# A minibinder against a DUF1707 domain-containing protein

The target was a DUF1707 domain-containing protein from Actinomycetes, and the binder was a 72-residue miniprotein. All structures and outcomes described here were computed, and none was measured in an experiment.

Target sequence: MLAMSDDLPDLRASHGDRDRVVDALRIAAGEGRLDAEELDTRLERALAARTLRELAGLTADLWPAADDVLVLEQGGGKYVKDGHWRVPGRIRLRTQHARVTLDFTHAVITASVLRIDAEMVHSKLLIVGAPGIVTNADGLNRTYSKVKLHSRDAAADPLLRIELVGALVHAKVIERRPRR

Starting design: SLDLRLMAYIRFANGAFEKVEMTLGEAIELVEKNPGAVIHARVLDPEIPLRLVIKTDKDGRLIIKVRPGPPD

Here is the predicted structure of the unmutated complex.
């Protein structure tokens, strides 16, 4: 498979984007993937980065291919994933009468795609997005369900593409931007 | 000026790591009190787009590297 090295987005990075990468570098160093000298070198590059492509390059070699699956089975109640959580390659979401929030505002993003296989009944999924993250829900089958997305017209080469597939029954999927 | 406000990312010699807003004067005191610590910082004032690296050398001498930062 040919790698397309120039497919990464040239979108301008914000200070929030730089902070996200700094946090990923800190976590990688705590896991022993970087020594102190390389951590310092990459921190300087992260704070100097002007584009999302530059930032993506600073973490590209730090974790294995995103092959982990987060399984969320929730009957009733609320589940929240927020803060500096590491975004897996796949989430399997099975809910009944539940509210799930996936907050990407401070998330550690090491891969370009997250697939969410959703089976939701009488449930709500809230996705709190961030710059450079786009969500595609064309693969969702909807029965008495609502999907509201705000990011599908975002940049052509996003930092993360979220692909939602599966089935909704009396459920809602809402995407909104982070608060200020 | 020592009152210059920074977003500071502090790597201590033992591997501990902190993110905190502080002044340049506070950052200087920190590295003088913590040998081997390195502070990577951006200036918070958007009219002053600078990055700093603040540390001490092996002889305890203060080193401040100043670089242009990206605009917000």
């Amino acid at each position: 498979m040919l790698a397309m090295s120039d497919d990464l987005p040239d979108l301008r990075a914000s200070h929030g984007d730089r902070d996200r990468v700094v946090d990923a570098l800190r976590i990688a160093a705590g896991e022993g993937r970087l020594d102190a000298e390389e951590l310092d070198t990459r921190l300087e590059r992260a704070l100097a980065a002007r584009t999302l492509r530059e930032l993506a390059g600073l973490t590209a070699d730090l974790w294995p291919a995103a092959d982990d699956v987060l399984v969320l089975e929730q009957g009733g109640g609320k589940y929240v994933k927020d803060g500096h959580w590491r975004v897996p390659g796949r989430i399997r979401l099975r809910t009944q009468h539940a509210r799930v929030t996936l907050d990407f505002t401070h998330a550690v993003i090491t891969a370009s795609v997250l697939r969410i296989d959703a089976e939701m009944v009488h449930s709500k999924l809230l996705i709190v997005g961030a710059p450079g993250i786009v969500t595609n829900a064309d693969g969702l089958n909807r029965t008495y369900s609502k999907v509201k997305l705000h990011s599908r017209d975002a940049a052509a080469d996003p930092l993360l593409r979220i692909e939602l597939v599966g089935a909704l029954v009396h459920a809602k999927v809402i995407e909104r931007r982070p608060r200020r | 000026s020592l009152d210059l406000r920074l977003m500071a990312y502090i790597r201590f010699a033992n591997g501990a790591f902190e993110k905190v807003e502080m002044t340049l004067g506070e950052a200087i005191e920190l590295v003088e009190k913590n040998p081997g610590a390195v502070i990577h910082a951006r200036v918070l004032d958007p009219e002053i787009p600078l990055r700093l690296v603040i540390k001490t050398d092996k002889d305890g001498r203060l080193i401040i590297k100043v670089r242009p930062g990206p605009p917000d």

The starting design laid its β-strands against a largely helical target surface. Binder Tyr9, Phe17 and Arg51 rested on a nonpolar patch formed by target Val22, Leu43, Leu47 and Ala48. Around it, binder Lys19 and Arg42 formed salt bridges with target Asp19, while binder Arg11 and His40 engaged target Asp40. Binder Pro70, in a loop, lay against target Arg18, Ala48 and Arg50.

Trial 1. The starting design received p.Arg42Tyr and p.Gly69Ala. Arg42, on strand 3, had touched target His15 and paired with Asp19; Gly69, in a loop, had no steady contact. The changes increased predicted affinity, and this variant became the current lead. Tyr42 gave up the salt bridge but packed against both His15 and Leu47, and binder Arg51 and Lys65 gained salt bridges to target Glu44. An aromatic ring may suit this partly nonpolar spot, although Ala69, still out of contact, could have helped.

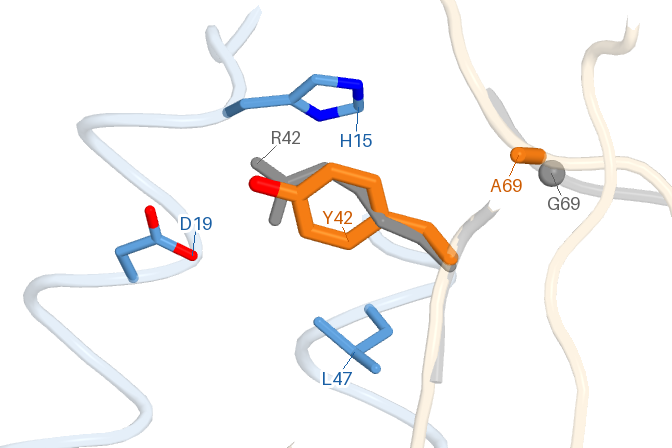
Substitutions p.Arg42Tyr and p.Gly69Ala with target His15, Asp19 and Leu47, showing old side chains in gray, new ones in orange and target residues in blue. Each close-up shows one of several predicted models, with close polar atoms joined by dashes; only those that persist from model to model count as bonds in the text.

Trial 2. Next came p.Arg11Gln and p.Arg51Tyr. Arg11, on strand 1, had lain along target Ala36 and Leu39 and paired with Asp40; Arg51, on strand 4, had covered Leu47 and Ala48 and paired with Glu44. The modelled interaction lost much strength against the current lead. No reliable placement was found, plausibly because two positive charges facing acidic residues had been removed together.

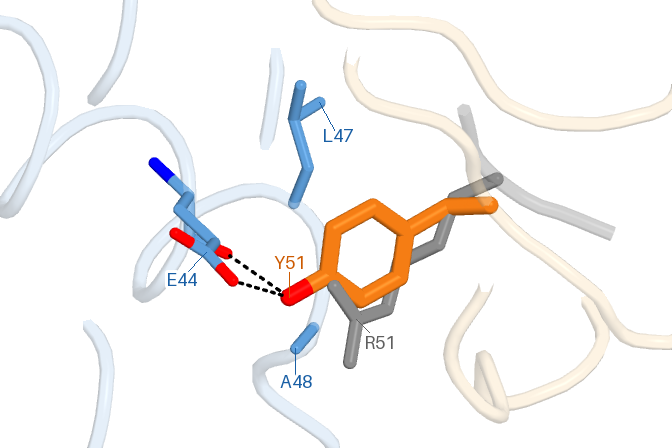
Substitution p.Arg51Tyr beside target Glu44, Leu47 and Ala48.

Trial 3. The same arginines, partners of target Asp40 and Glu44, were changed by p.Arg11Trp and p.Arg51Lys. Swapping these in left a far weaker predicted binder, again without a dependable pose. Lysine preserved one charge, but tryptophan cannot form a salt bridge, and its bulk may have fitted poorly.

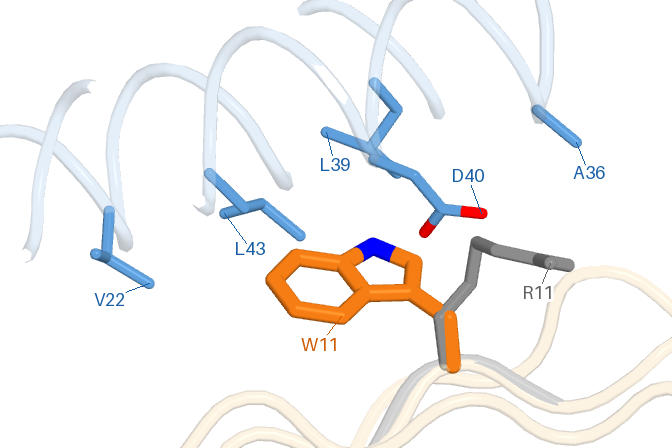
Substitution p.Arg11Trp, laid onto the earlier design's pose, with target Ala36, Leu39 and Asp40.

Trial 4. Here p.Tyr9Phe accompanied p.Arg51Lys. Tyr9, on strand 1, had hydrogen-bonded to target Asp19 and packed on Val22 and Leu47; Arg51 had paired with Glu44. Predicted binding went down sharply. Both new residues kept their nonpolar contacts, but neither kept the polar bond. Phenylalanine lacks the necessary hydroxyl, and lysine, with less reach than arginine, apparently could not stand in for it.

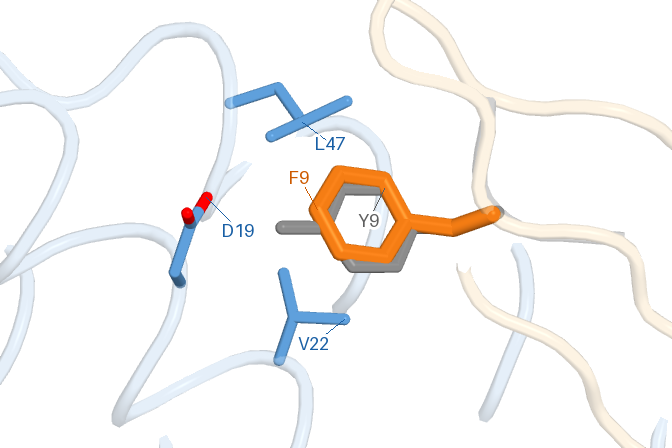
Substitution p.Tyr9Phe with target Asp19, Val22 and Leu47.

Trial 5. This trial combined p.Phe17Tyr with the reversion p.Tyr42Arg. Phe17, on strand 2, had contacted target Val22, Arg26 and Leu43, and Tyr42 had contacted His15 and Leu47. In the model, the variant looked like a worse binder than the current lead. Tyr17 retained only Arg26, and Arg42 only His15, without recovering its original salt bridge. Binder Lys65 also released target Glu44. Reduced cover of the nonpolar patch was a likely cause.

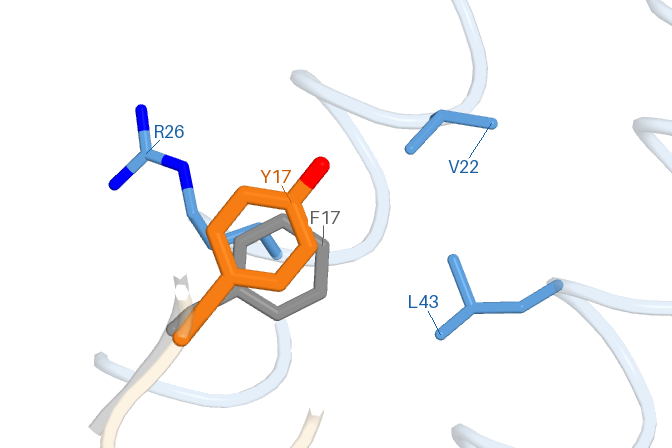
Substitution p.Phe17Tyr with target Val22, Arg26 and Leu43.

Trial 6. Substitutions p.Arg11Ile and p.Tyr42Gln replaced the salt-bridge partner of target Asp40 and the ring against His15 and Leu47. They greatly decreased predicted affinity. Ile11 still packed on Ala36, Leu39 and Asp40, but offered no charge, while Gln42 merely grazed Leu47. Binder Tyr9 also lost its hydrogen bond to target Asp19. Packing alone seemed insufficient at position 11, though either substitution could have been responsible.

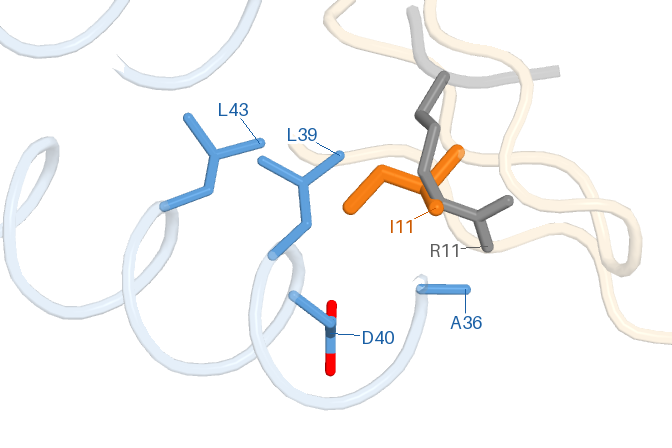
Substitution p.Arg11Ile with target Ala36, Leu39, Asp40 and Leu43.

Trial 7. The pair p.Phe17Trp and p.Arg51Met altered the ring on target Val22, Arg26 and Leu43 and the arginine paired with Glu44. The computed interaction fell far short of the current lead's. Trp17 touched only Arg26, so a larger ring brought less coverage. Met51 reproduced arginine's packing on Leu47 and Ala48 but not its salt bridge. Both losses probably counted.

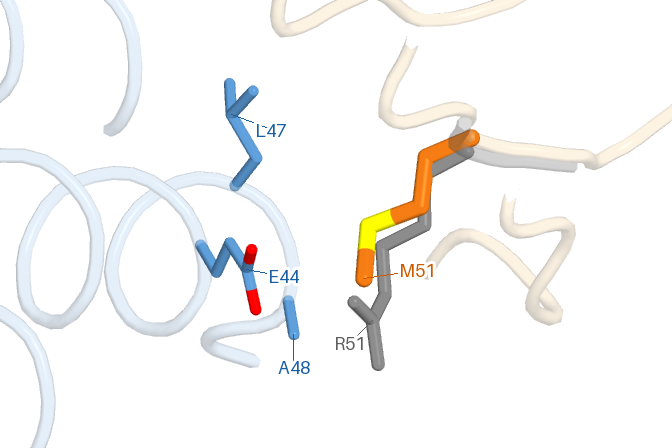
Substitution p.Arg51Met with target Glu44, Leu47 and Ala48.

Trial 8. This time p.Tyr9Phe was joined by p.His40Tyr. Tyr9 had hydrogen-bonded to target Asp19; binder His40, on strand 3, had hydrogen-bonded to target Asp40 and packed on Leu43. The exchange left a weaker predicted binder. Tyr40 preserved the histidine's contacts, whereas Phe9 kept only its packing. The missing bond to Asp19 was a plausible cause, as was the loss of binder Lys65's salt bridge to target Glu44.

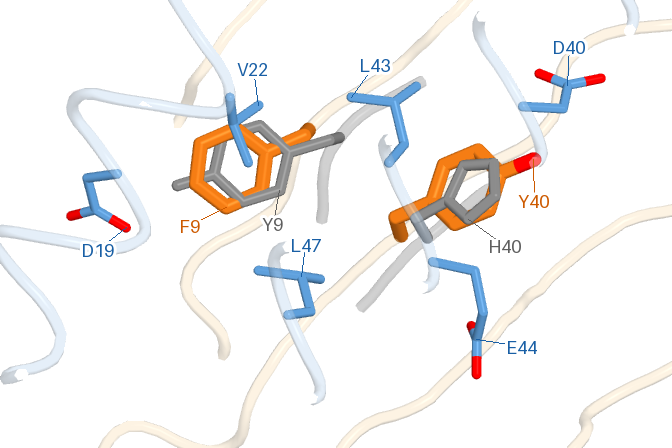
Substitutions p.His40Tyr and p.Tyr9Phe with target Asp19, Val22, Asp40 and Leu43.

Trial 9. Substitutions p.Ala16Gly and p.Glu21Arg fell on strand 2, where neither original residue had steadily touched the target. Predicted binding went up, and this variant became the current lead. The new residues made no steady contact either, but nearby binder Lys19 gained a salt bridge to target Asp23 and packed against Asp19, while binder Phe17 lost target Leu43. The effect appeared indirect: a more positive binder may suit this acidic surface, or glycine may have let the strand adjust.

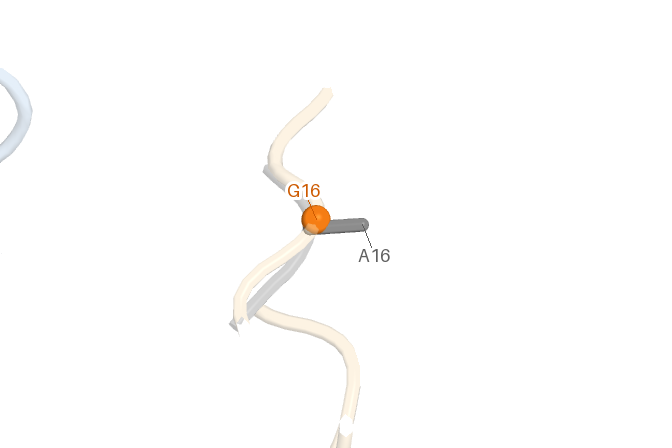
Substitution p.Ala16Gly, with no target residue close enough to be drawn.

Trial 10. The current lead received p.Phe17Ser and p.His40Met. Phe17 had packed on target Val22 and Arg26, and binder His40 had hydrogen-bonded to target Asp40. The variant looked like a much worse binder in the prediction. Ser17 hydrogen-bonded to Arg26 through both backbone and side chain, but left Val22. Met40 packed on Asp40, Leu43 and Glu44 without a hydrogen bond, and binder Lys65 lost its salt bridge. The new bonds apparently did not compensate for these losses.

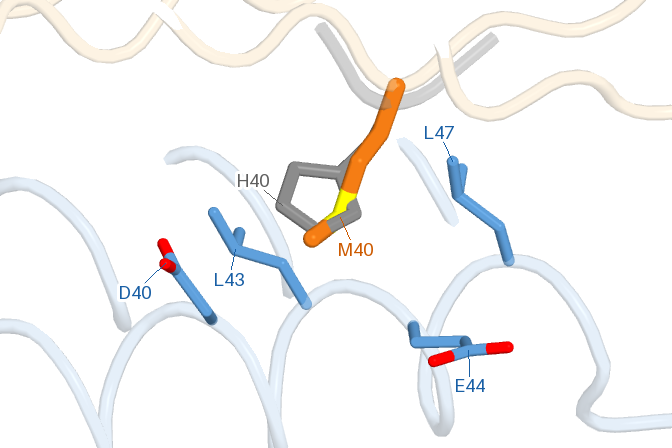
Substitution p.His40Met with target Asp40, Leu43, Glu44 and Leu47.

Trial 11. Here p.Phe17Tyr was paired with p.Val53Tyr. Phe17 had rested on target Val22 and Arg26, and Val53, on strand 4, on Glu44. The changes decreased predicted affinity. Tyr17 again lost Val22, Tyr53 scarcely reached Glu44, and binder Lys65 no longer paired with that glutamate. Every replacement of Phe17 had abandoned Val22, suggesting that phenylalanine's size and nonpolar edge fitted this spot.

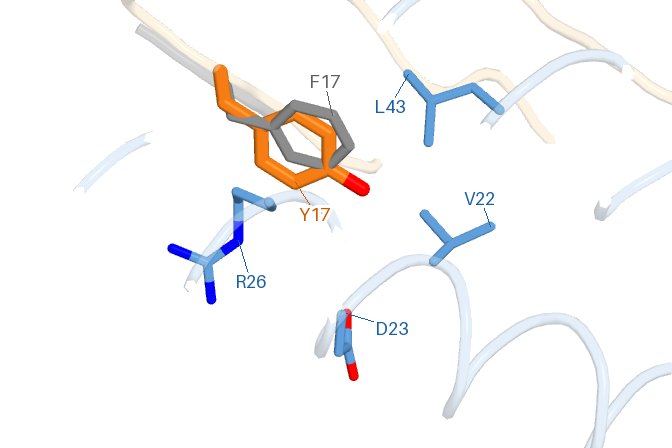
Substitution p.Phe17Tyr with target Val22, Asp23, Arg26 and Leu43.

Trial 12. Neighbors on strand 3 were changed by p.Ala41Lys and p.Tyr42His. Ala41 had only brushed target Leu47, and Tyr42 had packed on His15. The predicted interaction lost a great deal of strength, and no credible pose emerged. The earlier contacts hardly explained so large an effect; a long, charged lysine in place of alanine may have disturbed the binder's own packing.

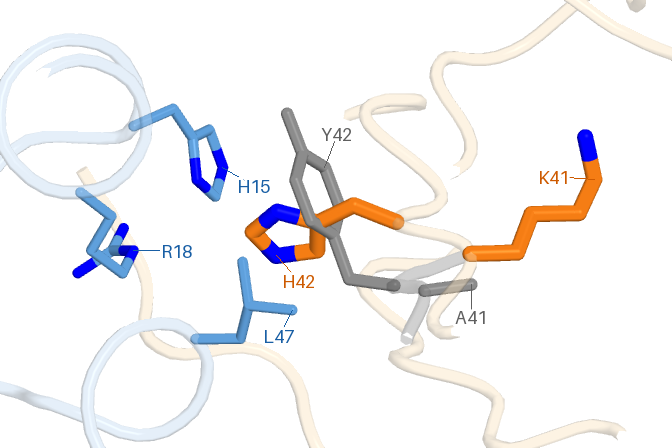
Substitutions p.Ala41Lys and p.Tyr42His with target His15, Arg18 and Leu47.

Trial 13. This variant carried p.Tyr9Met and p.Val38Ile. Tyr9 had engaged target Asp19, Val22 and Leu47, while Val38, on strand 3, had packed on Asp40. Swapping them in gave a far weaker computed binder. Met9 retained only Leu47, and Ile38 made marginal contact with Asp40. Despite some new contacts elsewhere, binder Lys19 and Lys65 lost their salt bridges to target Asp19 and Glu44. Tyrosine's ring and hydroxyl may have helped hold the sheet in place.

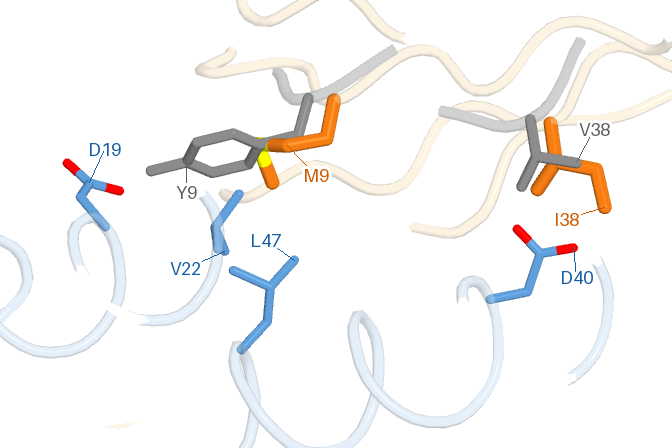
Substitutions p.Tyr9Met and p.Val38Ile with target Asp19, Val22, Asp40 and Leu47.

Trial 14. Substitutions p.Tyr9Gln and p.Val38Ala revisited the tyrosine bonded to target Asp19 and the valine against Asp40. Expected binding dropped steeply, and the variant could not be placed with confidence. Glutamine can donate a hydrogen bond but has no ring to cover Val22 and Leu47, and alanine offers less surface than valine, so lost packing was a reasonable explanation.

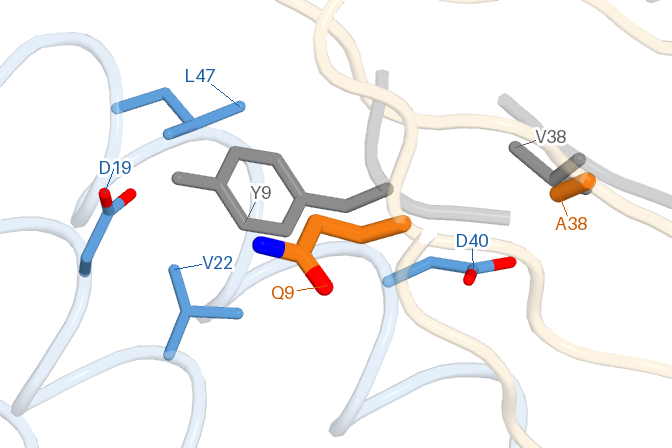
Substitutions p.Tyr9Gln and p.Val38Ala with target Asp19, Val22, Asp40 and Leu47.

Trial 15. The pair p.His40Phe and p.Arg51Tyr replaced the hydrogen-bond partner of target Asp40 and a salt-bridge partner of Glu44. The modelled variant looked like a worse binder than the current lead. Phe40 packed on Asp40, Leu43 and Glu44, and Tyr51 hydrogen-bonded to Glu44 while still covering Leu47 and Ala48. Binder Lys19, however, lost target Asp23. The added packing seemed a poor trade for the lost polar pairings.

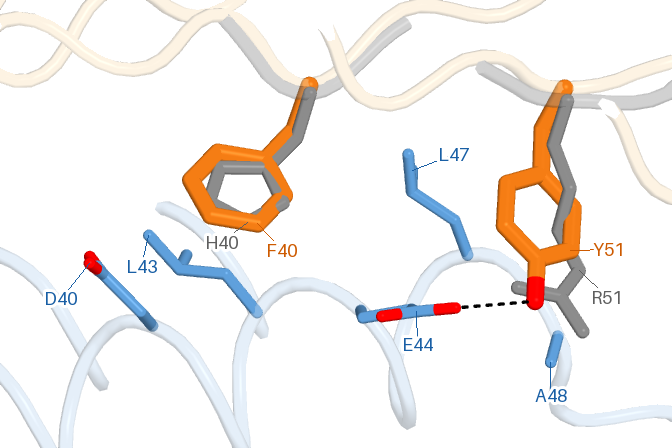
Substitutions p.His40Phe and p.Arg51Tyr with target Asp40, Leu43, Glu44, Leu47 and Ala48.

The best design overall was that of trial 9, carrying p.Ala16Gly, p.Glu21Arg, p.Tyr42 in place of Arg42, and p.Gly69Ala. It was predicted to bind far better than the starting design, with a confidently modelled interface.

Final design: SLDLRLMAYIRFANGGFEKVRMTLGEAIELVEKNPGAVIHAYVLDPEIPLRLVIKTDKDGRLIIKVRPAPPD

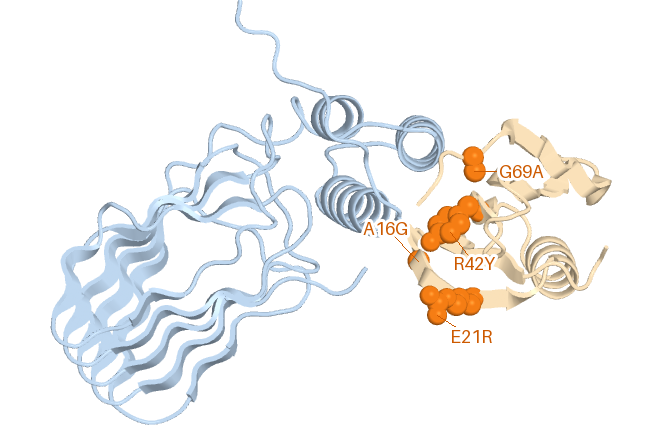
The final complex, with the target in pale blue, the binder in pale orange and side chains that differ from the start as orange spheres.

Because substitutions always came in pairs, preferences at single positions remained inferences. The predictions favored a binder that covered the target's nonpolar patch and satisfied the surrounding acids. Binder Tyr9 did both, with its ring on target Val22 and Leu47 and its hydroxyl on Asp19. Phenylalanine suited binder position 17, against target Val22 and Arg26, and tyrosine suited position 42, against His15. Compact valines at binder positions 38 and 53 rested on target Asp40 and Glu44, and the binder's Pro70 to Asp72 tail engaged the target around His15, Arg18 and Leu47 to Arg50.

The acids were best met by long basic side chains and hydrogen-bond donors: binder Arg11 and His40 for target Asp40, binder Lys19 for target Asp19 and Asp23, and binder Arg51 and Lys65 for target Glu44. The predictions disfavored variants that replaced Arg11 or Arg51, even with lysine at 51, removed the ring or hydroxyl of Tyr9, changed the size or polarity of Phe17, or traded these polar pairings for packing alone.